# Binding Ribonuclease T with a helical minibinder

This site on Ribonuclease T poses a mixed chemical problem. Flexible, positively charged lysines and arginines lie among polar asparagines and histidines and small nonpolar patches, so a binder has to compete with water for the polar groups while fitting the surfaces between them.

Target sequence: MIILDFETNSANIHDVIEVAAFRVEKVNDEYVVKDSFHRYYLSEYEVNPHALAVHKLSPDRLERLRAKATYEEHFEDDTEFVEFCKDAKTLVAHNISFELRHIGSLLSFEKHFCTMKENKKTVDARNIRGNIKNPKLIETCAYYNIDFDDEQYHSAIYDVTKTLEILNKMDDNLN

Starting binder, 64 residues: GLTPEEIAAIEAEARRLEEKLDDLFDEADEKLPDNPADDEFLVEYTSLMWYFQYLEYLLREARK

A model of the two together, with the target as the first chain:
Amino acid sequence: MIILDFETNSANIHDVIEVAAFRVEKVNDEYVVKDSFHRYYLSEYEVNPHALAVHKLSPDRLERLRAKATYEEHFEDDTEFVEFCKDAKTLVAHNISFELRHIGSLLSFEKHFCTMKENKKTVDARNIRGNIKNPKLIETCAYYNIDFDDEQYHSAIYDVTKTLEILNKMDDNLN
Amino acid sequence: GLTPEEIAAIEAEARRLEEKLDDLFDEADEKLPDNPADDEFLVEYTSLMWYFQYLEYLLREARK
């Protein structure tokens, strides 16, 4: 099973600048990380200032984070991501529709598990009109009493770690 | 720093965007098995999501 989070630079389908993924297995009623994938990619597209304010991955910072990188510069060229994921049957993400659309035709999974969708009724987050809304990652963590550092929010590695913590607080119904 | 009026305006816009993003997610989730690579969805959702997350960032900084 793969748990995944992306940070993106643009609306271009493969314009991913950070990938964090865990391969997990269930051990004694807990999903445990067996392998991890964490990489930073460059973008050929212009920087969006609103996105930059959130993910903080400027071109200069990406070059620093990649200073010792031995892997491809662009996400769509990194076949090692595909190899990391290809044997997994289930993809897990908080807001999985976003990840699946940026993956496009690179991968497919037999089963999709969205921690946002699956926690909508449980978290019972409400919009201004009093209607149930899809819970943000931070709201879902708060429901499960999972510590959340706002300064690390919107880092793919931090967010995927929190998605795993949520998964381990949920009922055992992924099987 | 932001005035109370500016904070209230940002909060109102953020709530409006969140409702729209919620509707877009629900629509995309219903269609996901049939159209996993919908470019129109990516453009609309991504643009609104960045702006929403930026407004949330501004509110977070104002509360420090």
């Amino acid at each position: 099973m793969i748990i995944l989070d992306f940070e993106t630079n643009s609306a271009n389908i493969h314009d991913v600048i950070e990938v964090a993924a865990f391969r997990v297995e269930k051990v004694n009623d807990e999903y445990v990380v067996k392998d991890s994938f964490h990489r930073y990619y460059l973008s050929e597209y212009e920087v969006n200032p609103h996105a930059l304010a959130v993910h903080k991955l400027s071109p200069d910072r990406l070059e620093r984070l990649r200073a010792k990188a031995t892997y491809e510069e662009h996400f769509e060229d990194d076949t090692e991501f595909v190899e990391f994921c290809k044997d997994a049957k289930t993809l897990v993400a908080h807001n999985i529709s976003f990840e699946l659309r940026h993956i496009g035709s690179l991968l497919s999974f037999e089963k999709h598990f969205c921690t946002m969708k699956e926690n909508k009724k449980t978290v019972d987050a409400r919009n201004i009109r009093g209607n149930i809304k899809n819970p943000k990652l931070i709201e879902t963590c708060a429901y499960y009493n999972i510590d959340f550092d706002d300064e690390q929010y919107h880092s793919a590695i931090y967010d995927v770690t929190k998605t795993l913590e949520i998964l381990n607080k949920m009922d055992d119904n992924l099987n | 720093g932001l005035t109370p009026e500016e904070i209230a305006a940002i909060e109102a816009e953020a709530r409006r965007l969140e409702e729209k993003l919620d509707d877009l997610f629900d629509e995309a989730d219903e269609k996901l098995p049939d159209n996993p690579a919908d470019d129109e969805f990516l453009v609309e959702y991504t643009s609104l999501m960045w702006y929403f997350q930026y407004l949330e960032y501004l509110l977070r900084e104002a509360r420090k």

All structures and effects on binding here are computed estimates, untested by experiment. Target residues are always marked "target"; all others are the binder's. Each mutant is made from the current lead, initially the starting binder.

## L42I and Y54T

Q: In helix 2, L42 rests against target I13, R101 and H102, and Y54 against target H50 and A53. Does the L42I/Y54T mutant weaken or strengthen the association?

A: It is predicted to weaken it, and the starting binder stays. The mutant cannot be placed reliably on the target, so no contacts explain the loss.

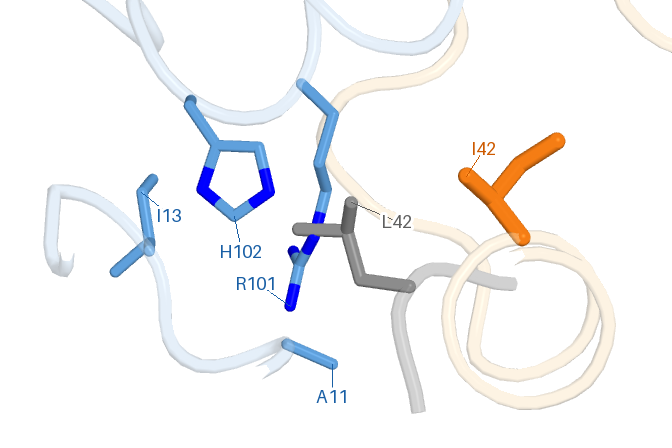
L42I beside target I13, R101 and H102, with the old side chain gray, the new one orange and target residues blue. These views use one predicted model apiece and draw its polar contacts as dashes; the discussion ignores those that don't recur across predictions.

## E19Y and L32Q

Q: E19 in helix 1 forms a salt bridge with target R129, while loop residue L32 grazes target R101. Is the E19Y/L32Q mutant a weaker or stronger partner?

A: Apparently neither, as modeled, and it is set aside. Y19 hydrogen-bonds to target R129 and touches target N127, perhaps offsetting the lost bridge. Q32 remains peripheral.

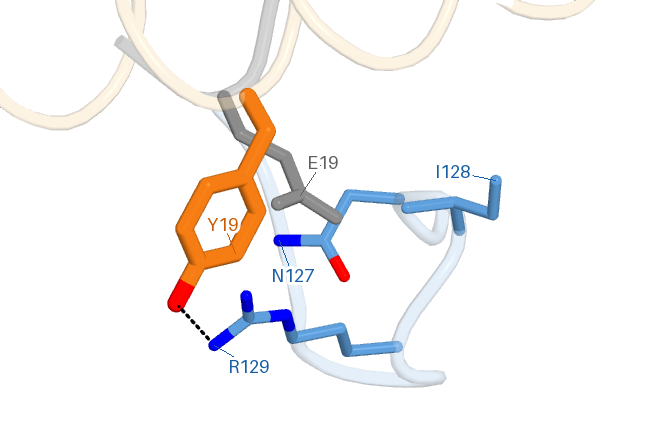
E19Y beside target N127, I128 and R129.

## F25Y

Q: F25 in helix 1 lies against target N95, M116 and N134. Does F25Y raise binding?

A: It doesn't; predicted binding is flat, and F25 stays. Tyrosine touches the same residues, and its hydroxyl seems to add nothing.

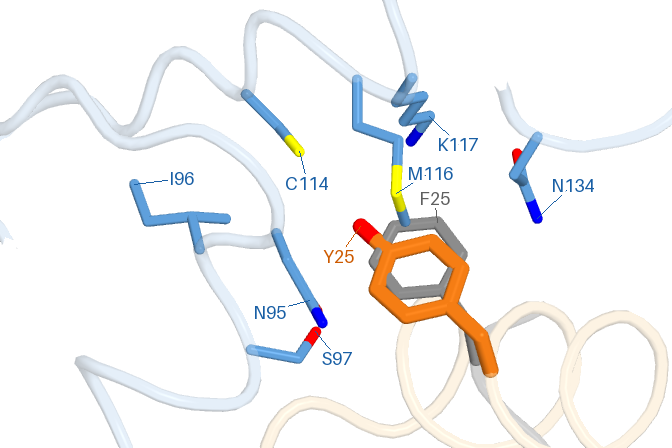
F25Y among target N95, M116 and N134.

## W50F

Q: W50 in helix 2 contacts target N9, S10, N48 and A51. Is W50F likely to reinforce the interaction?

A: Yes, reinforcement is predicted, and this mutant becomes the current lead. F50 keeps the same neighbors, and D39 now leans on target R101. The smaller ring may fit more comfortably, letting the helix settle.

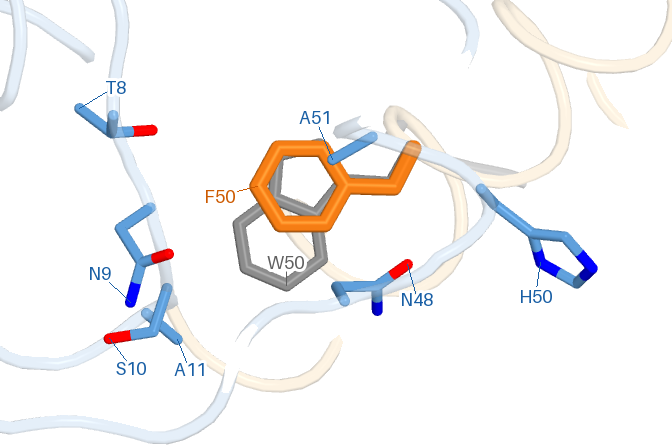
W50F among target N9, S10, N48 and A51.

## D26E and F50A

Q: D26 in helix 1 pairs with target K120 and hydrogen-bonds to target N134; F50 covers the patch around target S10 and A51. Can the D26E/F50A mutant out-bind the current lead?

A: No, it is predicted to fall short and is dropped. E26 keeps both polar links, but A50 scarcely reaches the target, making lost nonpolar bulk the likelier cause.

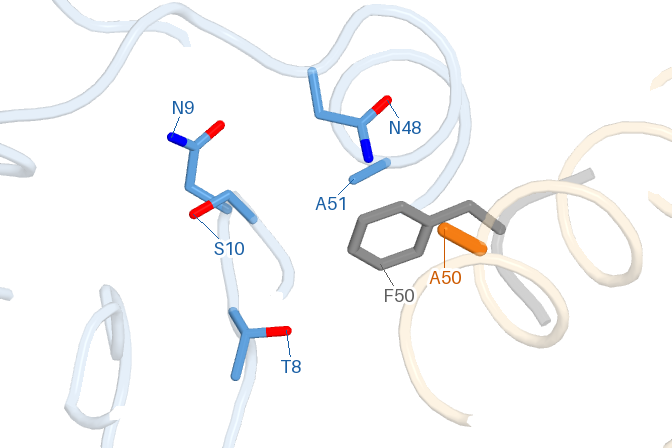
F50A among target N9, S10, N48 and A51.

## A37T

Q: A37 in helix 2 only brushes target I13. Does A37T weaken or strengthen the association?

A: It does neither in the model, so A37 stays. Threonine meets target G104 and L32 reaches target L100, apparently to little benefit.

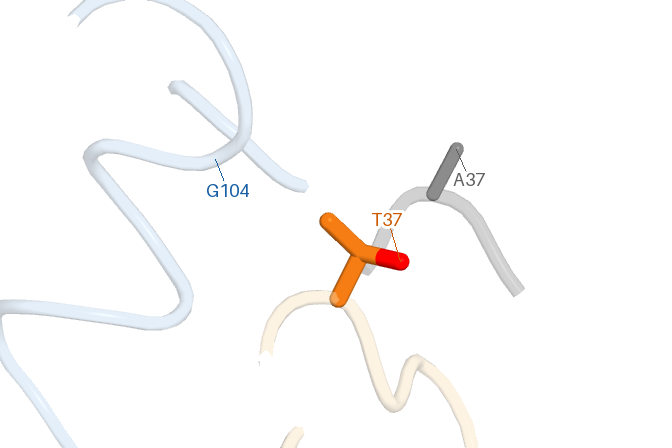
A37T near target G104, with the old binder laid onto the new pose.

## A28G and Y54E

Q: A28 in helix 1 grazes target R101, and Y54 covers target H50 and A53. Is the A28G/Y54E mutant a weaker or stronger partner?

A: Far weaker, by prediction, and it is dropped. E54 hydrogen-bonds to target H50 and the G28 backbone to target R101, but Y51 and Y57 lose contact with target H50 and A53, respectively. A charge may substitute poorly for the ring, and glycine may also loosen the helix.

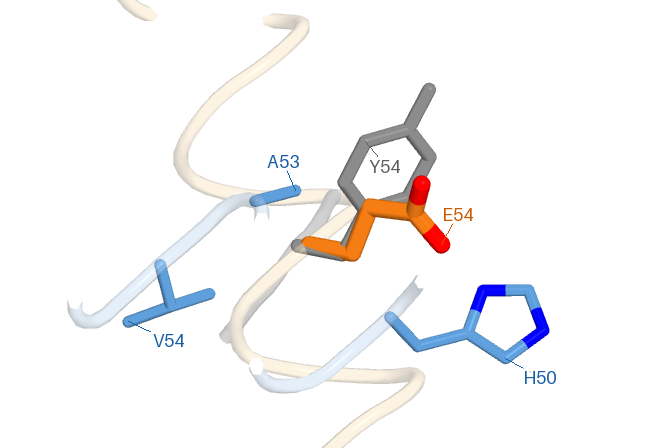
Y54E beside target H50, A53 and V54.

## D34F and D39E

Q: Loop residue D34 has no lasting target contact, while D39 in helix 2 lies against target R101 in a salt bridge. Do D34F and D39E together raise binding?

A: They do in the prediction, and both enter the current lead. F34 settles against target S97 and R101, E39 keeps the bridge, and F41 leaves target R101. The new ring plausibly helps by covering the arginine, though this mutant cannot separate the two mutations.

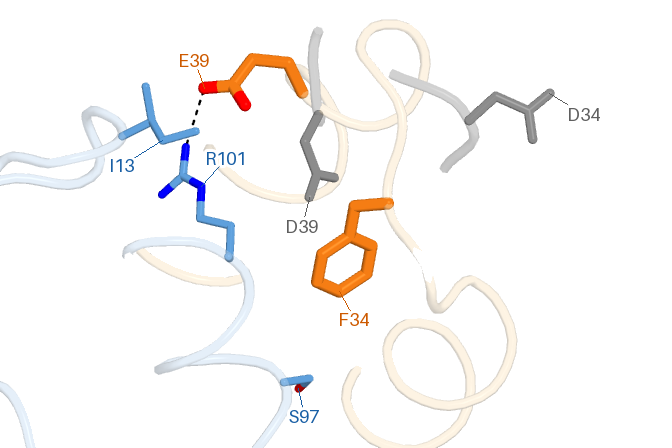
D34F and D39E near target I13, S97 and R101.

## R15Y and E19Q

Q: In helix 1, R15 rests on target I128 and E19 pairs with target R129. Are R15Y and E19Q likely to reinforce the interaction?

A: No, it is expected to stay as is, and neither is kept. Both new residues touch the same partners. The salt bridge disappears, again suggesting it is dispensable.

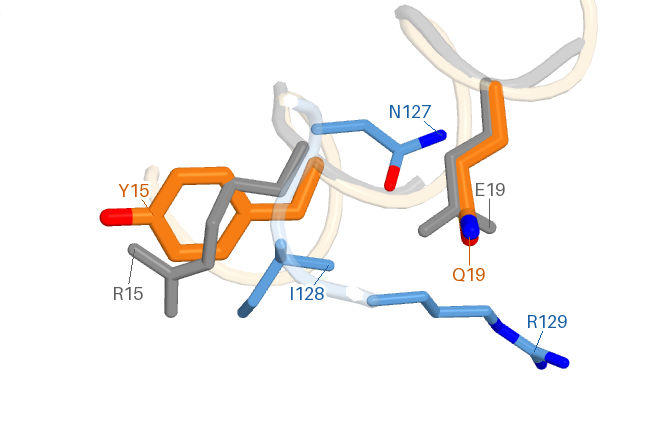
R15Y and E19Q beside target N127, I128 and R129.

## A28T and D29I

Q: In helix 1, A28 now brushes target S97, and D29 forms a salt bridge with target K117. Can the A28T/D29I mutant out-bind the current lead?

A: No, it ties in the model and is set aside. I29 touches target K117 without pairing charges, a loss that a new hydrogen bond from T28 to target S97 may balance.

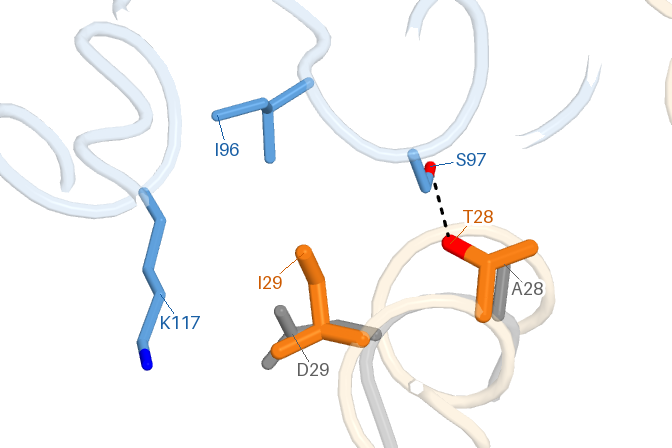
A28T and D29I beside target I96, S97 and K117.

## F25I

Q: F25 currently touches target N95, C114, M116, K117 and N134. Does F25I weaken or strengthen the association?

A: Neither, as computed, so F25 stays. Isoleucine reaches only target N95 and M116, and D29 loses its salt bridge. A smaller nonpolar side chain seems sufficient here.

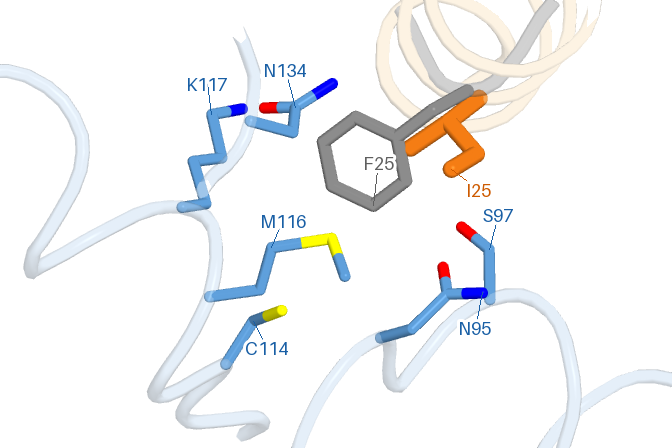
F25I among target N95, C114, M116, K117 and N134.

## D26G and Y54V

Q: D26 links to target K120 and N134, while Y54 lies over target H50 and A53. Is the D26G/Y54V mutant a weaker or stronger partner?

A: Much weaker, the model suggests, and it is dropped. G26 loses both links, V54 misses target A53, and Y51 leaves target H50. Each Y54 replacement has accompanied a loss, which implicates the ring, although none was made alone.

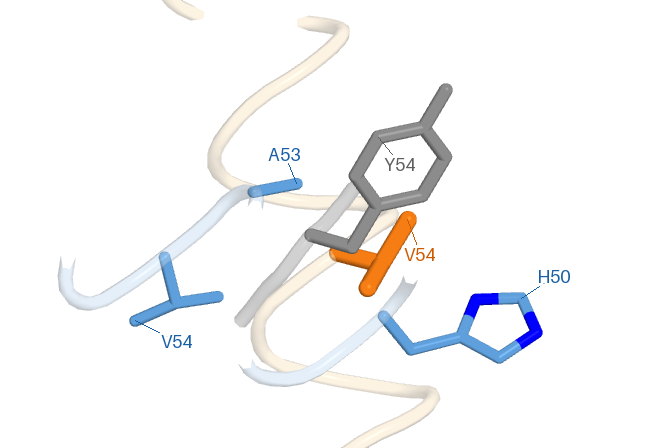
Y54V beside target H50, A53 and V54.

## T46Y and F50L

Q: In helix 2, T46 touches target A11, and F50 touches target S10, A11, N48 and A51. Do T46Y and F50L raise binding?

A: They don't; computed binding is level, and neither is kept. Y46 extends to target F98 and R101, while L50 loses target N48 and D26 loses its polar links. Gains and losses may cancel.

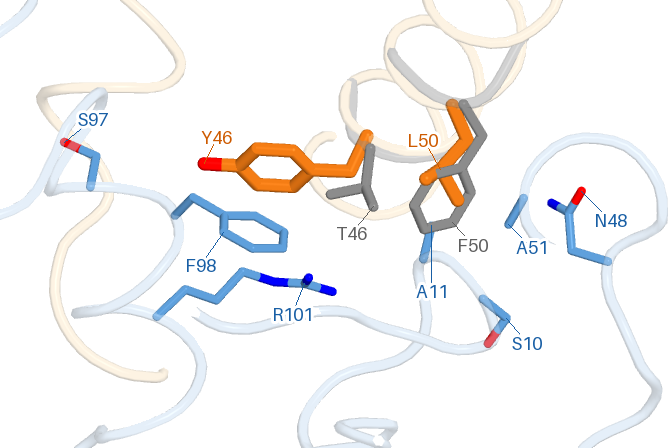
T46Y and F50L among target S10, A11, N48, A51, F98 and R101.

## A28L and E39Q

Q: A28 scarcely meets target S97, and E39 pairs with target R101. Are A28L and E39Q likely to reinforce the interaction?

A: No, they are predicted to undermine it and are dropped. L28 presses on target S97, Q39 holds target R101 by a hydrogen bond only, and D26 loses its links. The missing negative charge is a plausible cause, though leucine's bulk could contribute.

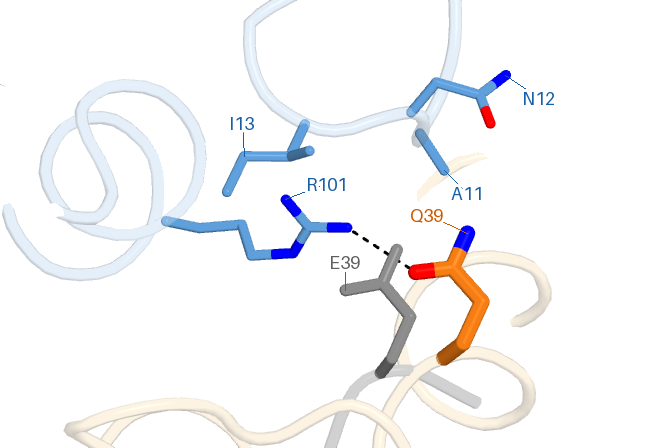
E39Q near target I13 and R101.

## N35S and S47N

Q: Loop residue N35 makes no persistent target contact, and S47 in helix 2 grazes target A11. Can the N35S/S47N mutant out-bind the current lead?

A: Yes, it is predicted to, and it takes over as lead. N47 hydrogen-bonds to target N48 and V43 meets target A11, while S35 still has no partner. The longer reach of asparagine at position 47 may explain the gain, but an effect on the loop cannot be excluded.

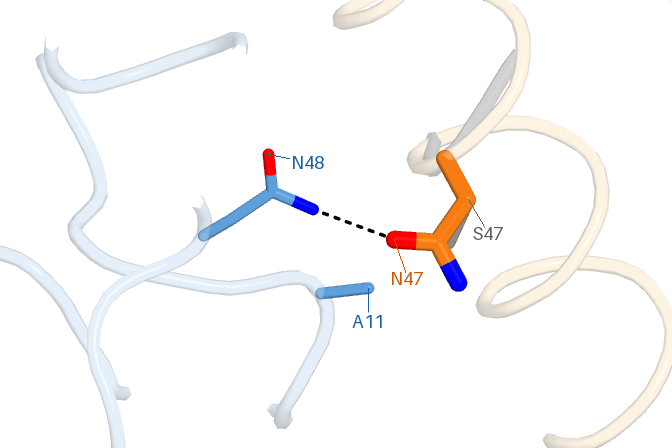
S47N beside target A11 and N48.

## Y45H

Q: Y45 in helix 2 hydrogen-bonds to target N95. Does Y45H weaken or strengthen the association?

A: It is expected to do neither, and Y45 stays. Histidine finds no steady partner, while M49 regains target F98. The hydrogen bond seems either minor or compensated.

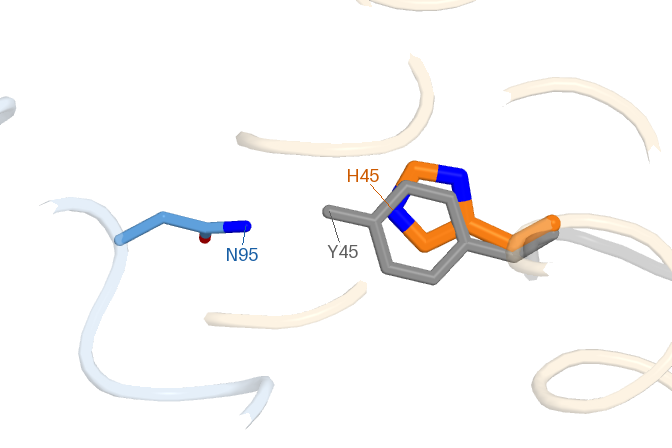
Y45H near target N95.

## F25M and E39D

Q: F25 now rests on target M116 and N134, and E39 bridges to target R101. Is the F25M/E39D mutant a weaker or stronger partner?

A: Neither, by prediction, so the current lead stands. Both new residues preserve those contacts. Either acid seems to serve at position 39, which points to F34 as the likelier source of the D34F/D39E gain.

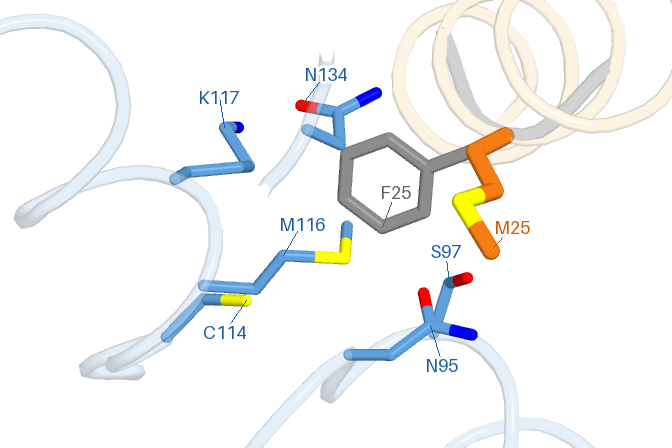
F25M among target N95, M116 and N134.

## D22N and Q53H

Q: D22 in helix 1 touches target K133 and hydrogen-bonds to the backbone and side chain of target N134. Q53 in helix 2 touches target H154. Do D22N and Q53H raise binding?

A: They don't; modeled binding is about the same, and neither is kept. N22 retains the hydrogen bonds, so charge seems unnecessary there. H53 adds contact with target V54 without evident benefit.

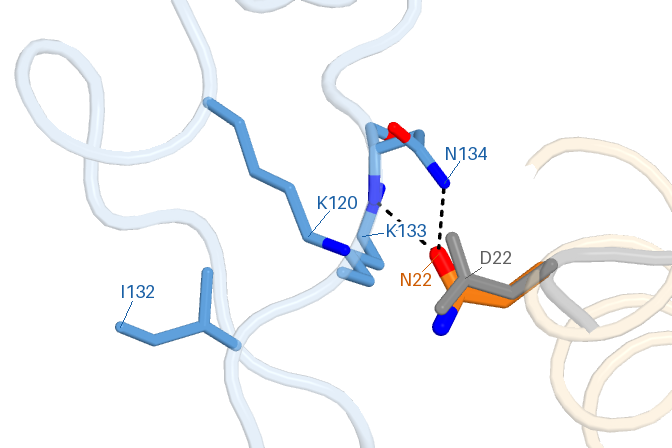
D22N beside target K133 and N134.

## What this target wants from a binder

The best design overall carries D34F, N35S, D39E, S47N and W50F. It is predicted to bind far better than the start, with a confidently modeled interface.

Final sequence: GLTPEEIAAIEAEARRLEEKLDDLFDEADEKLPFSPADEEFLVEYTNLMFYFQYLEYLLREARK

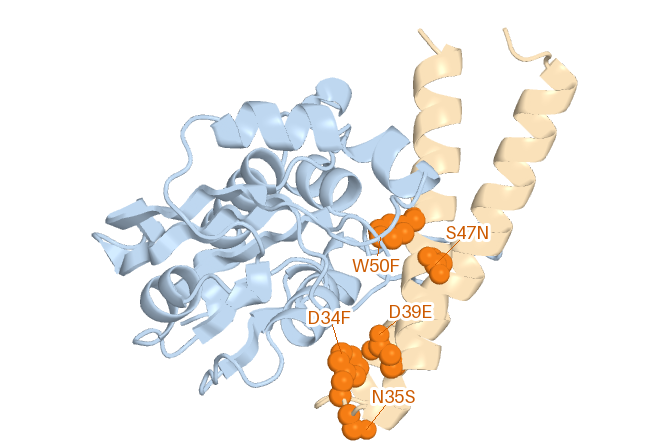
The final complex, with the target pale blue, the binder pale orange and side chains that differ from the start as orange spheres.

The predictions favor an interface carried largely by helix 2. Position 50, facing target S10, A11, N48 and A51, prefers phenylalanine to tryptophan, the only gain traced to a single mutation. Paired mutations support tyrosine at 54 over target H50 and A53, asparagine at 47 for target N48, and an acid at 39 with an aromatic ring at loop position 34 around target R101.

Helix 1 appears more tolerant. Position 25 accepts various aromatic or nonpolar side chains against target M116, position 22 accepts an acid or amide for target N134, and the salt bridges from 19 and 29 look replaceable.

The predictions disfavor designs that lose the ring at 54, shrink 50 to alanine, neutralize 39 or put glycine at 26 or 28, although each of these warnings rests on mutants with a second change.